Designing a nanobody against an Asticcacaulis MIT domain-containing protein

The helical site on this Asticcacaulis MIT domain-containing protein mixes carboxylates and amides with aliphatic and aromatic side chains. A binder has to cover nonpolar surface while replacing the hydrogen bonds that polar groups lose when water is displaced. Here the binder is a nanobody, and each mutant is built on the current lead and compared with it. All structures and changes in binding are computed predictions, unconfirmed by measurement.

Target sequence: MVDQAVNAYNEGIDAEENGRYADACSRYRYAADRFESAIYSLVGQPMQTEEQREGVKAYAEHLQENVDSAKANAREVCGKS

Starting nanobody: QVQLVESGGGSVQAGGSLRLSCAASGKISRIRTMGWFRQAPGKEREGVAALSLSDGSTYYADSVKGRFTVSLDNAKNTVYLQMNSLKPEDTALYYCAASRRFSRNGLDPSDYNYWGQGTQVTVSA

Here is the predicted structure of the unmutated complex.
Amino acid sequence: MVDQAVNAYNEGIDAEENGRYADACSRYRYAADRFESAIYSLVGQPMQTEEQREGVKAYAEHLQENVDSAKANAREVCGKS
Amino acid sequence: QVQLVESGGGSVQAGGSLRLSCAASGKISRIRTMGWFRQAPGKEREGVAALSLSDGSTYYADSVKGRFTVSLDNAKNTVYLQMNSLKPEDTALYYCAASRRFSRNGLDPSDYNYWGQGTQVTVSA
């Protein structure tokens, strides 16, 4: 999930830099979706220790930042098609 | 629009230490990777160290592993390069760079969107 999201995000950047805005739009939206799916999968796992819970929380916050960034990029390019 | 300002360069003797700083401003929320590059006179720019802002992963050129450490201060939007055990061959103009991409290598300058002005590091024998 995260590897797919990262690859799509970077493909979106490449497409945007080459003026392929429709492709960039699609890639950023897919990246946001895969990052969101990773968050849901992560927080659904049974974690029994406080150390595990803190680690999951920190990682989920990083994933959320990636979602927000992908969505912001999408909003910027999806209107240019 | 992201602006990067390097500081902390200077002259030291071999074996010494320096700490470079790179302050980022502007639309920094979309930056995914920050890196340090260097260029000596008559040589091509080379990657030194990089850090992913998303997960904290770090990358180092073989020539600096064990001597240099890249780190981030989120509160100040500042990336540091701690340079220990400096050698004369570390003499160069050091550049901070930032990328909108998640890093694959971290040390490839073609992946970076934004560049600072550079700060000089000079290491005497």

Numbering runs sequentially along each chain, without an antibody scheme. Mutations are always in the nanobody.

1. What does R101→V in CDR3 do? The mutant scores far below the current lead. The arginine lies against target N10 and I13 and forms salt bridges with D14 and E17. With valine, no reliable binding pose emerges, so it is unclear whether the lost charge or the branched shape is responsible.

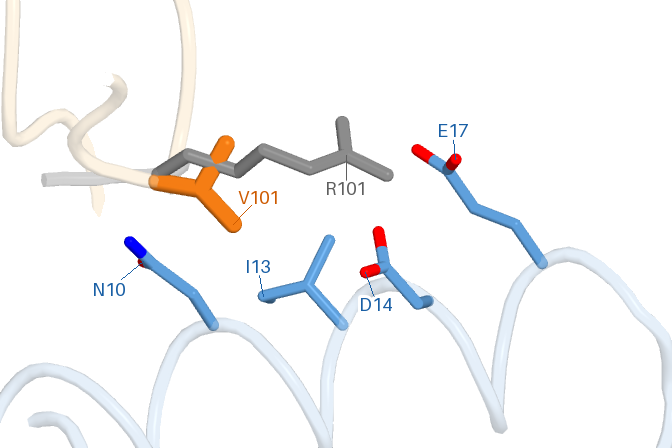
R101→V, overlaid on the earlier design's pose, with the old side chain gray, the new one orange and target N10, I13, D14 and E17 blue. These views use one predicted model apiece and draw its polar contacts as dashes; the text goes by what most predictions agree on, which may be fewer bonds.

2. How does S54→Q in CDR2 fare? It scores level with the current lead. Serine makes a backbone hydrogen bond with target H62, whereas the longer glutamine rests against target V6. The exchange appears to be an even one.

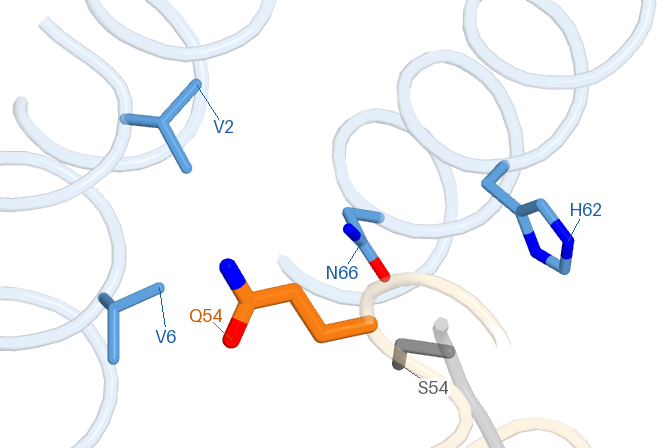
S54→Q with target V2, V6, H62 and N66.

3. What follows from R104→H in CDR3? The score is essentially unchanged. Neither residue keeps a lasting contact with the target, which probably explains why this positive charge can be spared.

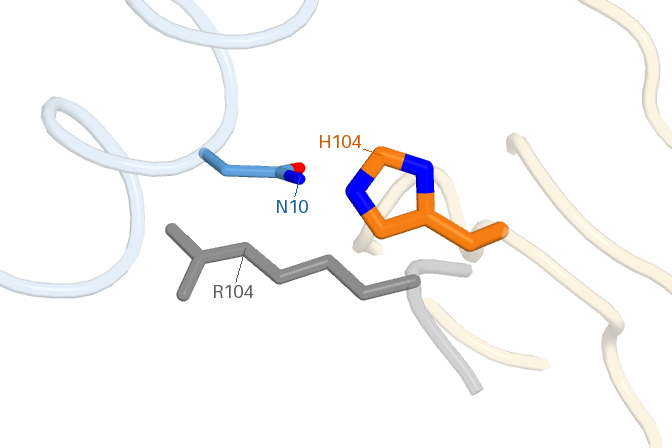
R104→H with target N10.

4. What happens with R100→F in CDR3? This mutant scores about even with the current lead. Arginine touches target I13, pairs with E16 and hydrogen-bonds to N73, while phenylalanine only grazes Y9 and I13. Nanobody R30 leaves target A72 and picks up a salt bridge to E16, perhaps covering the loss.

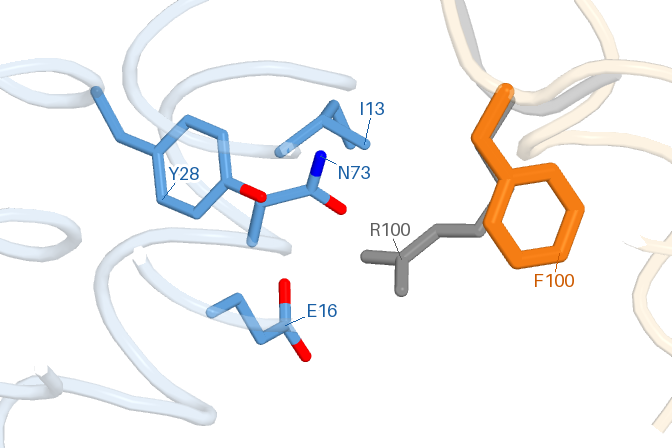
R100→F with target I13, E16, Y28 and N73.

5. How do R30→W in CDR1 and R100→W in CDR3 fare together? They score far below the current lead, with no dependable pose. Gone are R30's packing on target A72, hydrogen bond to N73 and salt bridge to E76, along with R100's contacts. Removing both arginines may leave target E16 and E76 without partners, though two bulky rings could also be hard to fit.

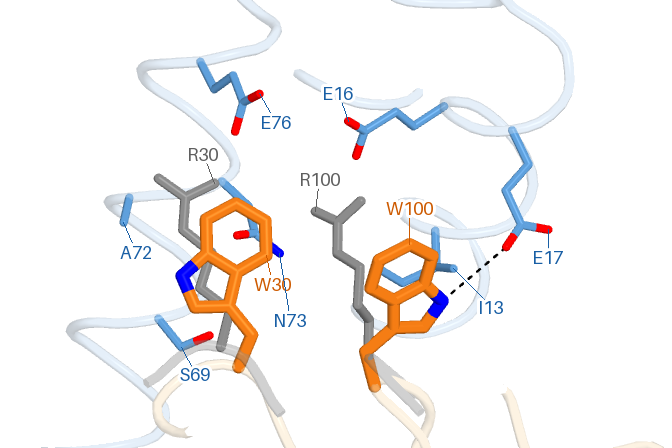
R30→W and R100→W with target I13, E16, A72, N73 and E76.

6. What comes of R32→M in CDR1 with F102→T in CDR3? The pair scores far below the current lead. R32 lies on target Y9 and hydrogen-bonds to N66; F102 nestles among target V6, Y9, F35 and N66, with a backbone hydrogen bond to N10. The mutant cannot be placed with confidence, and the effects of the two mutations cannot be separated.

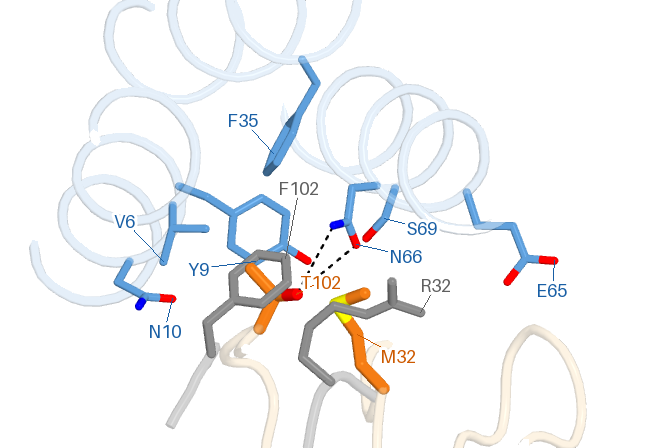
R32→M and F102→T with target V6, Y9, N10, F35 and N66.

7. What about F102→D alone? It scores far below the current lead and has no trustworthy pose. Like threonine, aspartate is small and polar, and cannot reproduce the ring's coverage of target V6, Y9 and F35. Burying a carboxylate there would probably add a further cost.

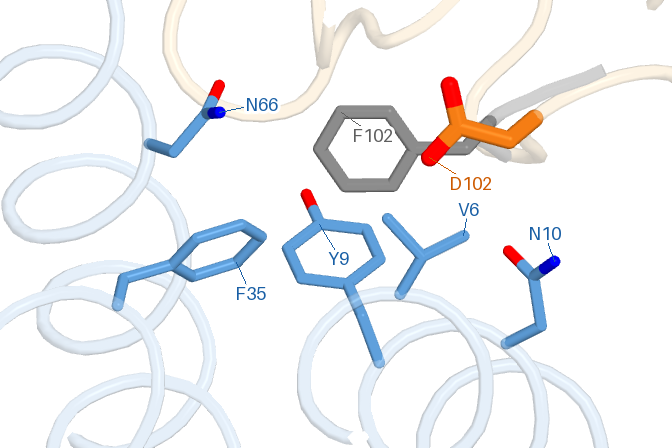
F102→D with target V6, Y9, N10, F35 and N66.

8. Where does R101→Y land? Its score falls far below the current lead's. Tyrosine still touches target N10 and I13, and packs against and hydrogen-bonds to D14, but both salt bridges vanish. Nanobody R30 loses target A72 and E76 while gaining E16, R100 trades target N73 for Y28, and S29 gains a backbone hydrogen bond with target S69. These shifts suggest that the ring disturbs the wider fit.

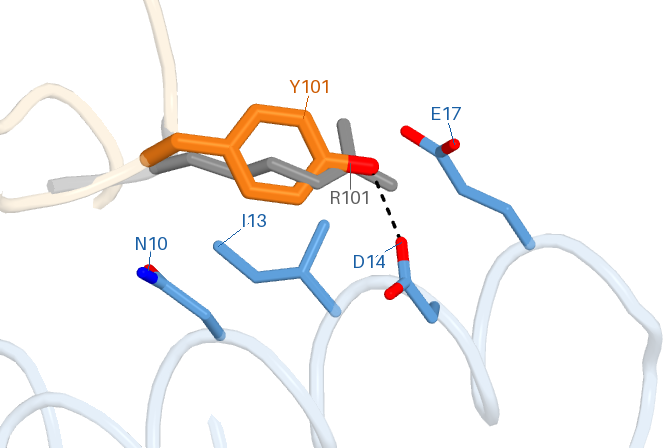
R101→Y with target N10, I13, D14 and E17.

9. What does S54→Q do alongside R104→N? The combination scores on a par with the current lead. Glutamine again gives up target H62 for V6, now adding a backbone hydrogen bond with N66, and nanobody R30 bonds to the backbone of target A72. Position 104 stays clear of the target. Extra hydrogen bonds do not necessarily improve the prediction.

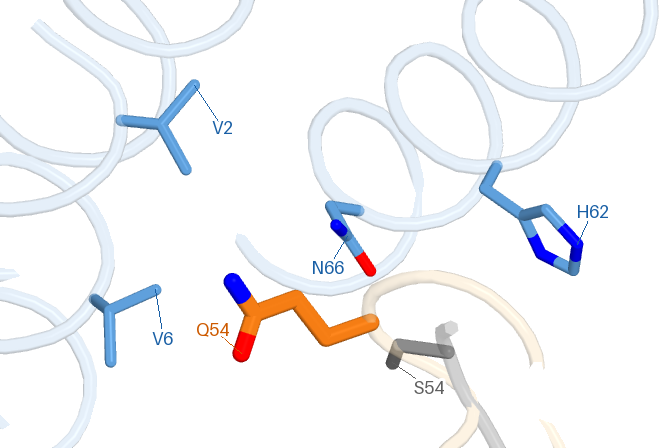
S54→Q with target V2, V6, H62 and N66.

10. How does R32→K in CDR1 compare? The two designs score alike. Lysine preserves the packing on target Y9 and the hydrogen bond to N66, adding another to S69. A long chain with a positively charged hydrogen-bond donor at its tip seems to serve in either form.

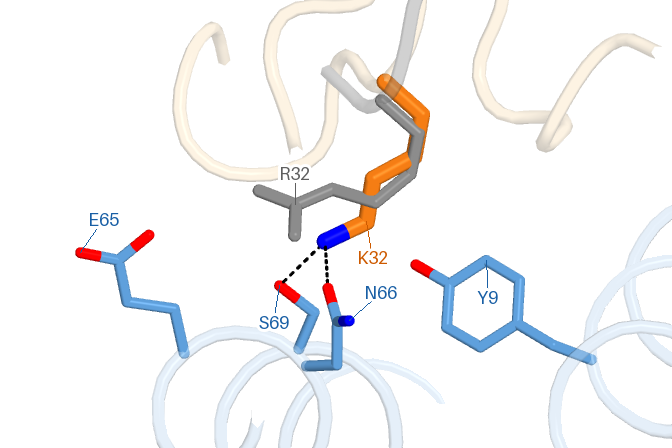
R32→K with target Y9, N66 and S69.

11. What is the effect of S29→I in CDR1? The mutant scores above the current lead and replaces it. Serine merely brushes target S69, but isoleucine packs against D68 and S69 and makes a backbone hydrogen bond with S69. The fuller contact plausibly outweighs nanobody R30's loss of packing on target A72. Even polar residues offer carbon surface to pack against.

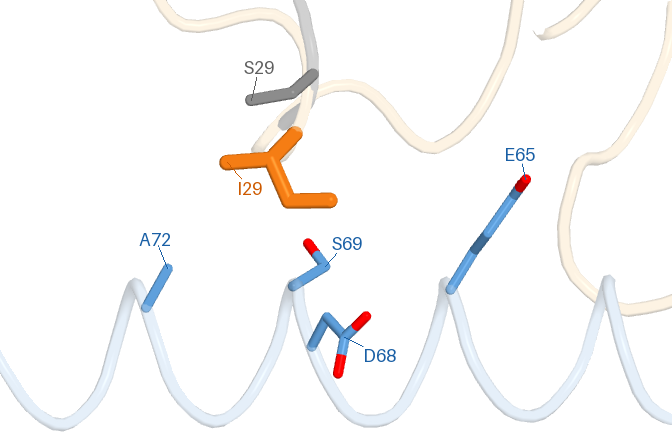
S29→I with target E65, D68, S69 and A72.

12. What does L53→K in CDR2 bring? It scores above the current lead and is carried forward with I29. Leucine only skims target H62 and N66, whereas the lysine residue makes backbone hydrogen bonds with both. No salt bridge appears, so the benefit may lie in how the loop sits.

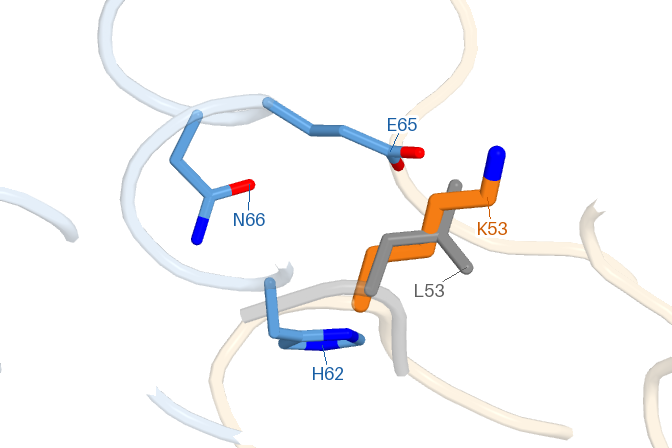
L53→K with target H62, E65 and N66.

13. How do S54→Y and R100→L fare together? They score about the same as the current lead. Serine now lightly touches several target residues; tyrosine packs on V2 and V6, hydrogen-bonds to Y59 and makes a backbone bond with N66. Leucine keeps target I13 but loses E16 and N73. Nanobody R30 switches from target E76 to E16, R32 bonds to target S69, and K53 releases target N66. Gains and losses may cancel.

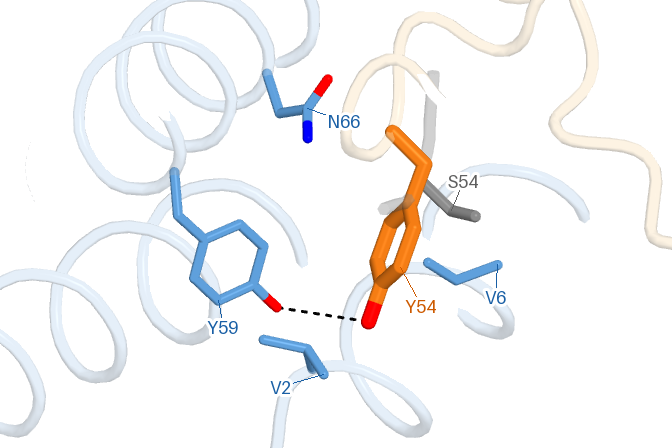
S54→Y with target V2, V6, Y59 and N66.

14. What results from R32→Q in CDR1 with D55→E in CDR2? This mutant scores far below the current lead. Glutamine stays on target Y9 and hydrogen-bonds to Y9 and S69, but loses N66. Aspartate packs on target Y59, whereas glutamate just grazes V6. Nanobody K53 and framework N74 lose bonds to target N66 and E65 respectively, although N113 gains one to target E17. Either mutation could be responsible.

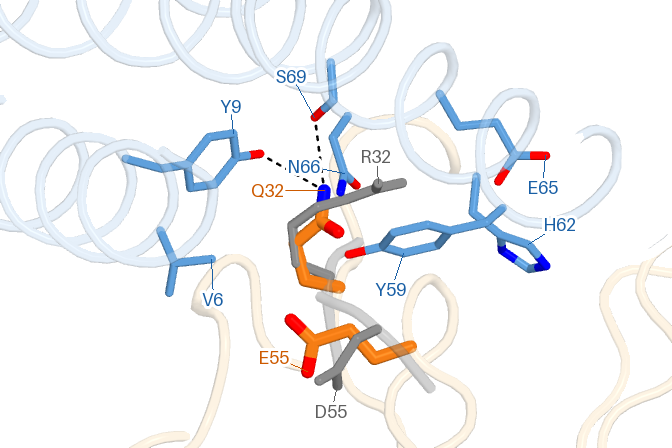
R32→Q and D55→E with target V6, Y9, Y59, N66 and S69.

15. What does D108→S in CDR3 change? It scores much like the current lead. Neither side chain engages the target consistently, and removing this negative charge brings no predicted benefit despite the acidic site.

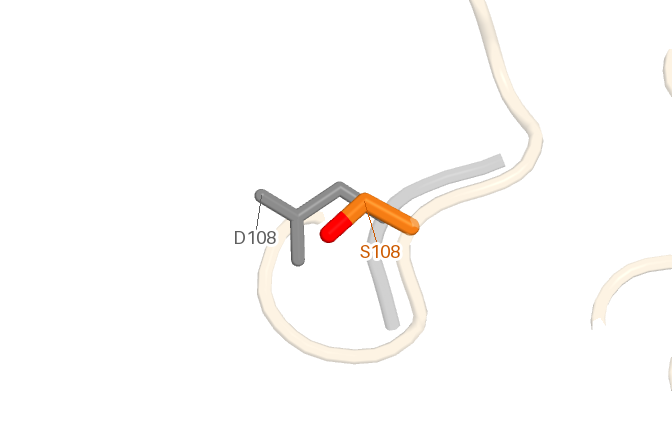
D108→S, with no target residue near enough to draw.

16. What happens when I29→S accompanies R101→A? The mutant scores level with the current lead. Position 29 returns to brushing target S69, and nanobody R32 stops packing there. Alanine retains only target I13, giving up N10 and both salt bridges. The lost contacts do not explain this tie. Alanine may fit where valine and tyrosine cannot, or K53, absent from those mutants, may compensate. Either way, R101's salt bridges are not always required.

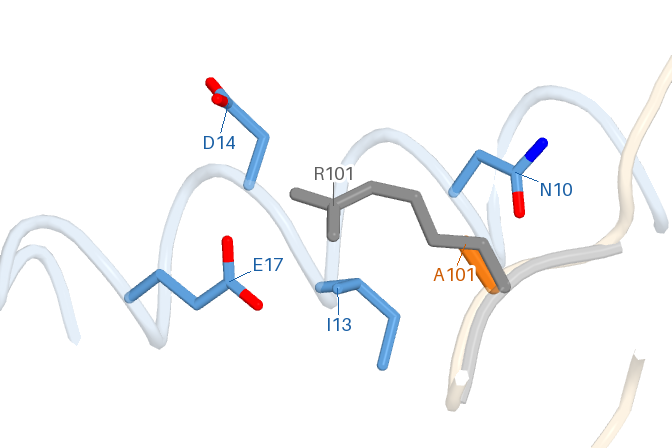
R101→A with target N10, I13, D14 and E17.

17. How does S54→F in CDR2 fare with S103→V in CDR3? The pair scores above the current lead, and both mutations are kept. In place of serine's glancing contacts, phenylalanine packs on target V2, V6, F35 and Y59 and makes a backbone hydrogen bond with N66. Nanobody R30 moves from target E76 to E16, and K53 loses target N66. Position 103 has no stable contact before or after. Covering the nonpolar patch is a plausible explanation, but neither mutation is tested alone.

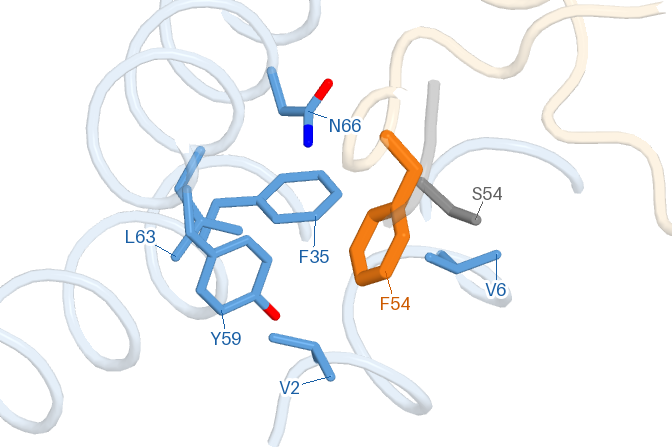
S54→F with target V2, V6, F35, Y59, L63 and N66.

The best design carries S29→I, L53→K, S54→F and S103→V. It scores far above the starting nanobody, and its interface is predicted with confidence.

Final nanobody: QVQLVESGGGSVQAGGSLRLSCAASGKIIRIRTMGWFRQAPGKEREGVAALSKFDGSTYYADSVKGRFTVSLDNAKNTVYLQMNSLKPEDTALYYCAASRRFVRNGLDPSDYNYWGQGTQVTVSA

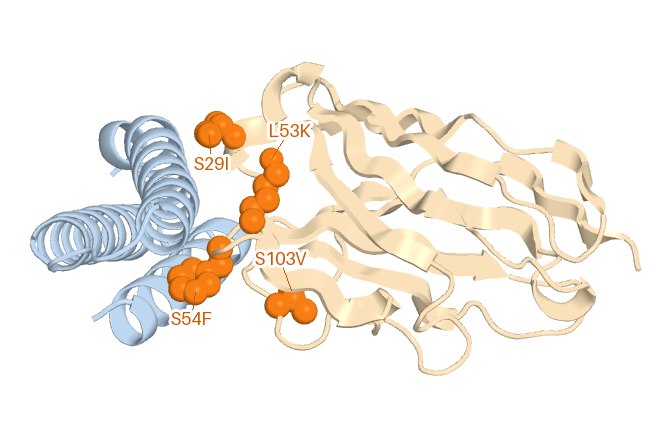
The final complex, with the target pale blue, the nanobody pale orange and the mutated side chains as orange spheres.

The predictions favor aromatic cover for the target's nonpolar patch: nanobody F102 against target V6, Y9 and F35, and probably F54 against target V2, V6, F35 and Y59. They also favor isoleucine over serine at nanobody position 29, beside target D68 and S69, and lysine over leucine at 53, although K53 is not among the final model's main contacts. Position 32 accepts arginine or lysine to lie on target Y9 and bond to N66. Nanobody D55 on target Y59 and N74 at target E65 add further contacts.

Positive side chains meet the target's acids: nanobody K27 pairs with target E76, R30 and R100 with target E16, and R101 with target D14 and E17. R100 appears replaceable while R30 remains, and positions 104 and 108 tolerate the changes tried. The predictions argue against small polar residues at 102, valine or tyrosine at 101, tryptophans at both 30 and 100, and glutamine at 32 combined with glutamate at 55.